Mutations in an antibody Fv modelled against a Talaromyces EthD domain-containing protein

Target, the EthD domain-containing protein (residues unprefixed): MPIQGLIIAYRKPGLSPAEFQTHYENNHVPILQRLAGDDFFLSHQRFYLSRGDGVPTPATIVLGGDQDFDYDALTIVTFKDKEHMDRFNAKTGSPEARQEIEADEERFVDRSKLKIVLFGDVKETVNEKV

Starting Fv (heavy chain H: and light chain L:, each numbered sequentially): VH: EVQLVESGGGLVQPGGSLRLSCAASGFTISSYEMSWVRQAPGKGLEWVSVIYSDGDTFYADSVKGRFTISRHNSKNTLYLQMNSLRAEDTAVYYCARDEEAMDVWGQGTTVTVSS VL: DIVMTQSPSFLSASVGDRVTITCRASQGGMFLLVAWYQQKPGKAPKLLIYANNRLESGVPSRFSGSGSGTEFTLTISSLQPEDFATYYCQQELSIPLITFGQGTKLEIK

All structures and binding effects described here are computed, not measured.

Trial 1 combines H:Y52F in CDR-H2 with L:M30G in CDR-L1. H:Tyr52 rests against Glu83 and Arg87 of a target helix, and L:Met30 against the strand residue Ile116. The pair comes out ahead in the prediction and becomes the parent. H:Phe52 adds Asp86 to its contacts, while L:Gly30 only grazes Arg98 and Ile116. Losing the hydroxyl may let the ring settle against the helix, and glycine may free the loop, but the two effects cannot be separated.

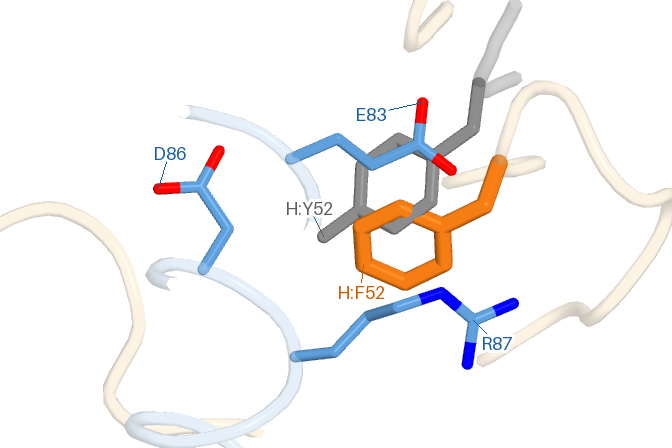
H:Y52F beside Glu83, Asp86 and Arg87, with the old side chain gray, the new one orange and target residues blue. In every panel, a dashed line is a polar contact in that particular model; the text counts only contacts that most of the models share.

Trial 2 introduces L:F31W and, in CDR-L3, L:I95N. L:Phe31 sits among Phe41, Val77, Phe79, Met85, Phe88 and Ile116, and L:Ile95 touches Ala90. This design is predicted to bind more tightly, and both mutations are carried forward. L:Trp31 keeps those contacts, also reaches Gly5, Ile7 and Leu118, and forms a backbone hydrogen bond with Asn89. L:Asn95 merely brushes Pro95. The larger indole probably fills the hydrophobic pocket better, although its contribution is not isolated.

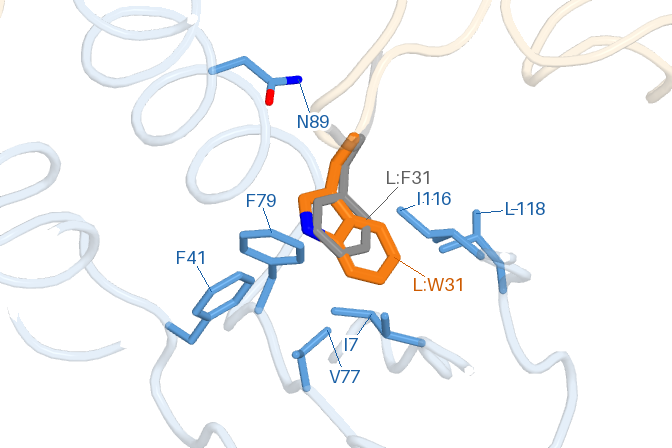
L:F31W among Ile7, Phe41, Val77, Phe79, Asn89, Ile116 and Leu118.

Trial 3 pairs H:F52L with H:E100D in CDR-H3. H:Phe52 lies across Glu83, Asp86 and Arg87, whereas H:Glu100 scarcely meets Lys82. The changes are expected to hurt, so the parent stands. H:Leu52 loses Asp86, and H:Asp100 stays marginal. Leucine may cover the helix less well than a flat ring does.

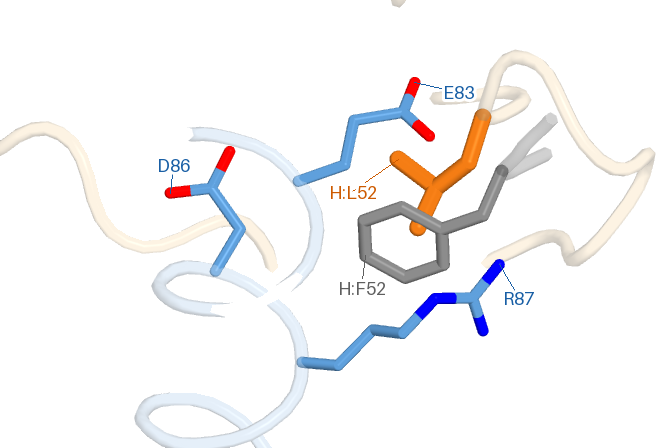
H:F52L beside Glu83, Asp86 and Arg87.

Trial 4 tests H:E100D with L:L32F. The old side chains only skim Lys82 and Asn89, respectively. The pair is predicted to be harmless but no improvement, and is not kept. H:Asp100 still skims Lys82, and L:Phe32 has no stable contact. This tolerance of aspartate suggests that H:Leu52 caused the loss in trial 3.

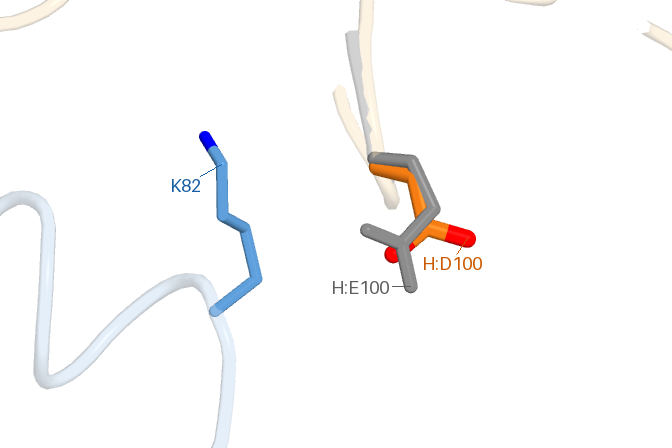
H:E100D near Lys82.

Trial 5 makes L:L32I and L:S94R. L:Leu32 grazes Asn89, while L:Ser94 hydrogen-bonds to the Ala90 backbone and touches Ala90, Gly93 and Ser94. The variant comes out behind in the prediction. L:Ile32 makes no lasting contact, L:Arg94 trades the serine's interactions for a place against Arg98, and L:Trp31 loses Phe88. Bringing two positive charges together is a plausible cost.

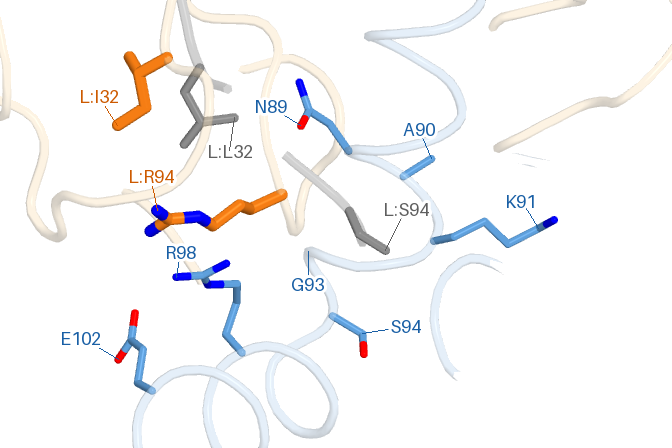
L:S94R and L:L32I with Asn89, Ala90, Gly93, Ser94 and Arg98.

Trial 6 restores two starting residues through L:G30M and L:W31F. L:Gly30 hardly touches the target, and L:Trp31 occupies the pocket. Weaker binding is predicted. L:Met30 regains Ile116, and L:Phe31 retains most pocket contacts and the bond to Asn89, but not Gly5 or Ile7. The smaller ring probably leaves space unfilled, though methionine may share the blame.

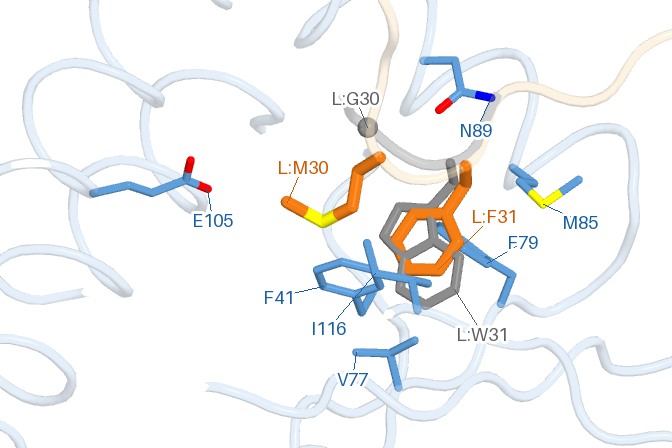
L:W31F and L:G30M with Phe41, Val77, Phe79, Met85, Asn89 and Ile116.

Trial 7 combines H:F52L with H:E100I, replacing the ring on Glu83, Asp86 and Arg87 and the acid at the fringe of Lys82. The design is predicted to bind far more weakly. H:Leu52 now holds only Arg87, H:Ile100 barely reaches Lys82, and L:Trp31 loses Phe88. Reduced helix coverage and removal of a negative charge near the lysine may both matter, even though salt bridges appear from H:Glu33 to Lys82 and from H:Asp56 to Arg87.

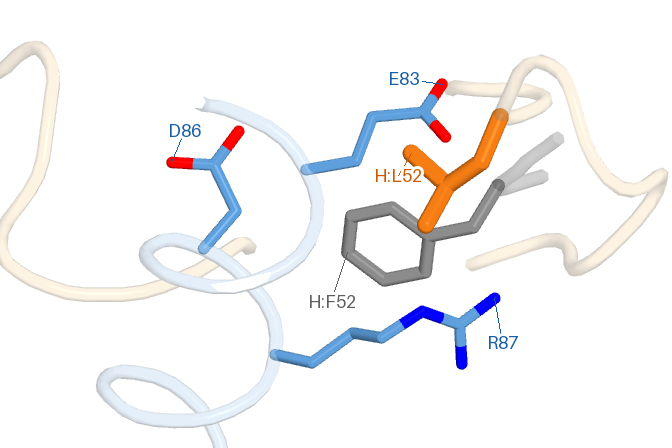
H:F52L against Glu83, Asp86 and Arg87.

Trial 8 applies L:G30P and L:L33V on either side of the tryptophan. L:Gly30 lightly touches Arg98 and Ile116, and L:Leu33 leans on Leu118. Together they are predicted to be harmful. L:Pro30 meets Arg98, while the shorter L:Val33 only grazes Met85 and Leu118. Proline may restrict the loop, and valine probably weakens the packing beside the pocket.

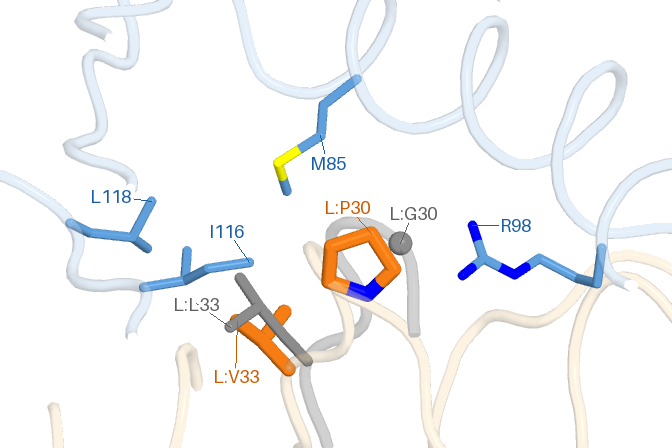
L:L33V and L:G30P with Met85, Arg98, Ile116 and Leu118.

Trial 9 makes L:W31I and L:S94L, replacing the pocket tryptophan and the serine bonded to Ala90. The prediction puts this variant behind the parent. L:Ile31 contacts only Phe79 and Met85. L:Leu94 lies on Asp86 and Ala90, with a backbone hydrogen bond to Asp86, and the salt bridges to Lys82 rearrange. The largely vacated pocket is the likeliest cause.

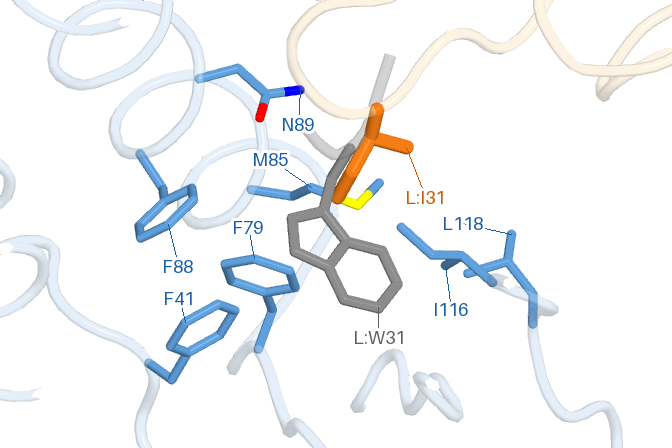
L:W31I among Phe41, Phe79, Met85, Phe88, Asn89, Ile116 and Leu118.

Trial 10 pairs L:W31V with L:N95H. L:Trp31 spans the pocket, whereas L:Asn95 just brushes Pro95. These mutations are expected to hurt. L:His95 sits more fully against Pro95, but L:Val31 retains only Ile116. As with isoleucine, a small branched side chain seems unable to replace the indole.

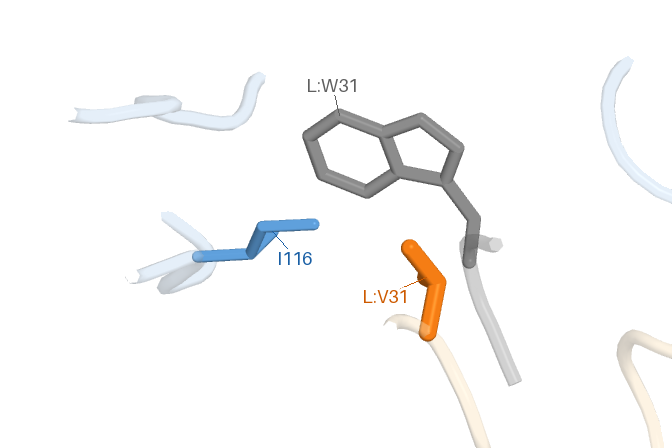
L:W31V near Ile116, with the old binder superposed on the new pose.

Trial 11 introduces H:F58Y in CDR-H2 and L:Q27K in CDR-L1. H:Phe58 rests on Ala90, and L:Gln27 has a glancing contact with Arg98. The pair is predicted to be helpful and defines the new parent. H:Tyr58 stays on Ala90, L:Lys27 forms a salt bridge with Glu102, and H:Glu33 gains packing and a backbone hydrogen bond with Glu83. The new charge pair may contribute, but neither mutation is tested alone.

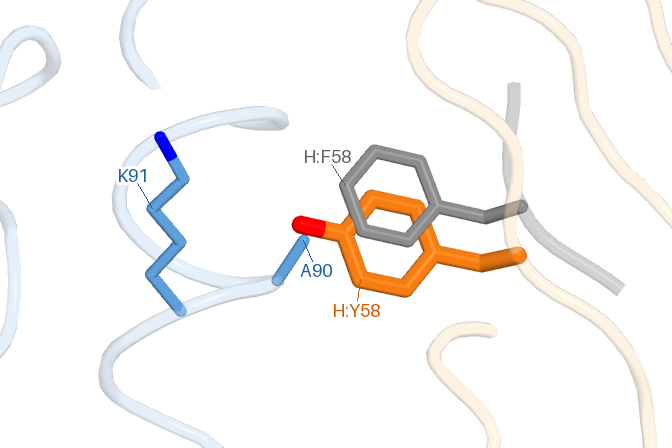
H:F58Y beside Ala90 and Lys91.

Trial 12 tests H:S53L with L:G30Y. H:Ser53 hydrogen-bonds to Glu83 through both side chain and backbone, while L:Gly30 makes little contact. The design is predicted to bind more weakly. L:Tyr30 hydrogen-bonds to Glu105 and Arg111 and touches Leu114 and Ile116, but H:Leu53 merely lies against Glu83, which H:Glu33 also releases. The lost polar bonds around Glu83 may outweigh the new contacts, or the loop may need its glycine.

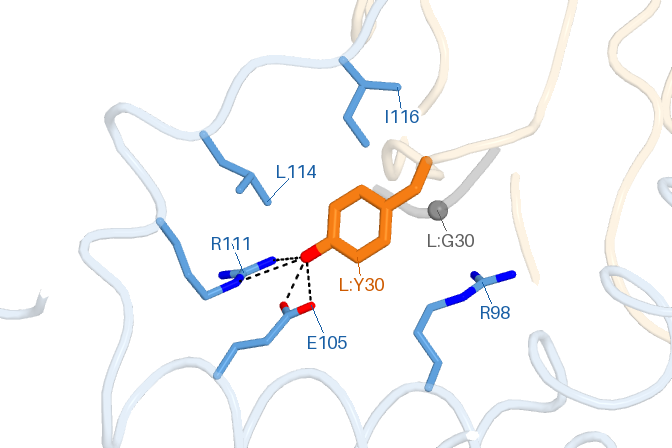
L:G30Y with Arg98, Glu105, Arg111, Leu114 and Ile116.

Trial 13 combines H:Y32L in CDR-H1 with L:G28K, at residues that only skim Glu83 and Glu102, respectively. Predicted binding is essentially unchanged, and the parent is retained. H:Leu32 remains marginal, and L:Lys28 grazes Glu102 and Arg111 without forming a salt bridge. Both positions appear peripheral.

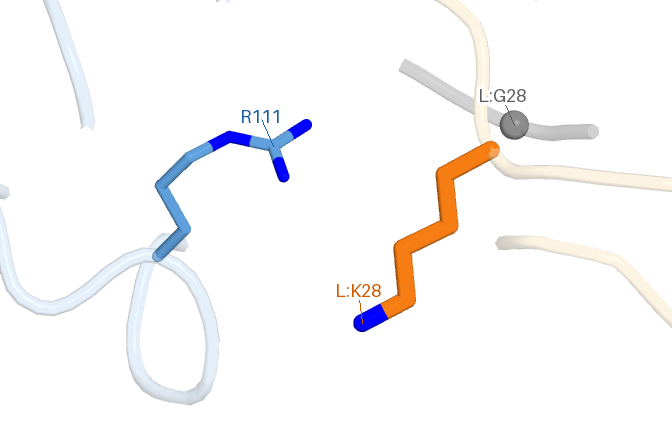
L:G28K near Arg111.

Trial 14 makes H:D54G and L:N95S. H:Asp54 forms a salt bridge with Arg87 but lies near the acidic Asp39 and Glu83, and L:Asn95 touches Ser94. The pair is neutral in the prediction and is not adopted. H:Gly54 gives up both attraction and repulsion, which may roughly cancel. L:Ser95, also small and polar, contacts Ser94 and Pro95.

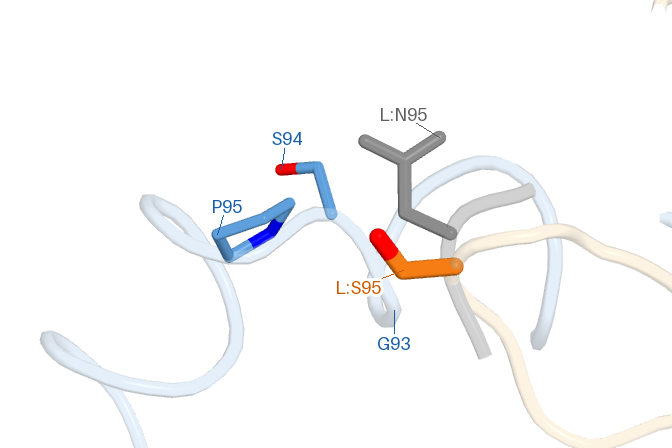
L:N95S beside Gly93, Ser94 and Pro95.

Trial 15 changes CDR-L3 through L:S94P and L:L97G. In the current parent, L:Ser94 only grazes Gly93, and L:Leu97 rests on Ala90. The mutations are expected to help, and both are kept. L:Pro94 nestles against Asp86, Asn89 and Ala90, L:Gly97 has no persistent contact, and H:Asp56 gains a salt bridge to Lys91. A compact, rigid proline may shape the loop to the helix, with glycine perhaps making room.

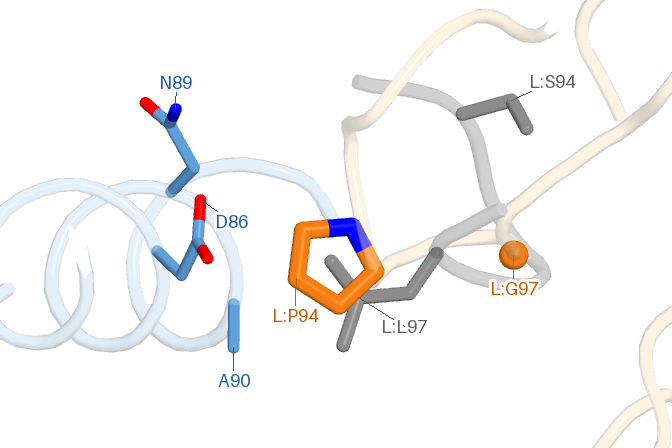
L:S94P and L:L97G with Asp86, Asn89 and Ala90, the old binder superposed on the new pose.

Trial 16 pairs H:F52Y with L:N95V. H:Phe52 now covers Glu83, Asp86, Arg87 and Ala90, while L:Asn95 hydrogen-bonds to the Ala90 backbone and touches Ala90, Gly93 and Ser94. The variant falls far behind in the prediction. H:Tyr52 loses Ala90, L:Val95 has no stable contact, and H:Glu33 lets go of Glu83. Valine's side chain cannot replace the amide's hydrogen bond, and the restored hydroxyl may disturb the ring's fit.

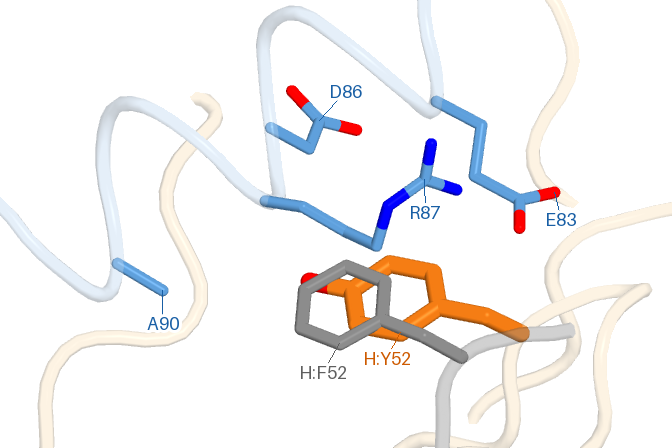
H:F52Y beside Glu83, Asp86, Arg87 and Ala90.

The best design comes from trial 15 and carries H:Y52F, H:F58Y, L:Q27K, L:M30G, L:F31W, L:S94P, L:I95N and L:L97G. It comes out far ahead of the starting Fv in the prediction, with a confidently modelled interface.

Its sequence is: VH: EVQLVESGGGLVQPGGSLRLSCAASGFTISSYEMSWVRQAPGKGLEWVSVIFSDGDTYYADSVKGRFTISRHNSKNTLYLQMNSLRAEDTAVYYCARDEEAMDVWGQGTTVTVSS VL: DIVMTQSPSFLSASVGDRVTITCRASKGGGWLLVAWYQQKPGKAPKLLIYANNRLESGVPSRFSGSGSGTEFTLTISSLQPEDFATYYCQQELPNPGITFGQGTKLEIK

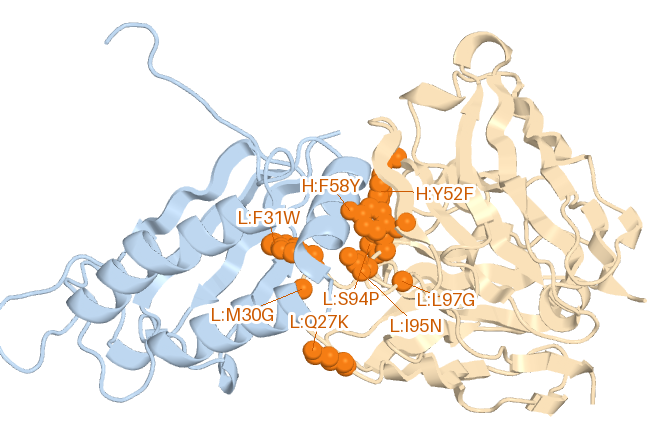
The final complex, with the target pale blue, the binder pale orange and side chains that differ from the start as orange spheres.

Against this target, the predictions favor a large aromatic residue, L:Trp31, in the pocket lined by Ile7, Phe41, Val77, Phe79, Met85, Phe88, Ile116 and Leu118, supported by L:Gly30 and L:Leu33. Along the helix from Lys82 to Lys91, they favor the unsubstituted ring of H:Phe52, hydrogen bonding from H:Ser53 to Glu83, and a compact L:Pro94 followed by a small polar residue such as L:Asn95. Acidic side chains complement Lys82, Arg87 and Lys91, although nearby target acids may offset the benefit. H:Tyr58, L:Lys27 and L:Gly97 belong to favored pairs, but the modelled Lys27 salt bridge is not evident in the final interface.

The predictions disfavor designs that shrink L:Trp31, replace L:Gly30, put leucine or tyrosine at H:52, place a hydrophobic residue at H:53, H:100 or L:95, or bring arginine at L:94 against Arg98. Because every trial changes two residues, these preferences for individual positions remain inferences.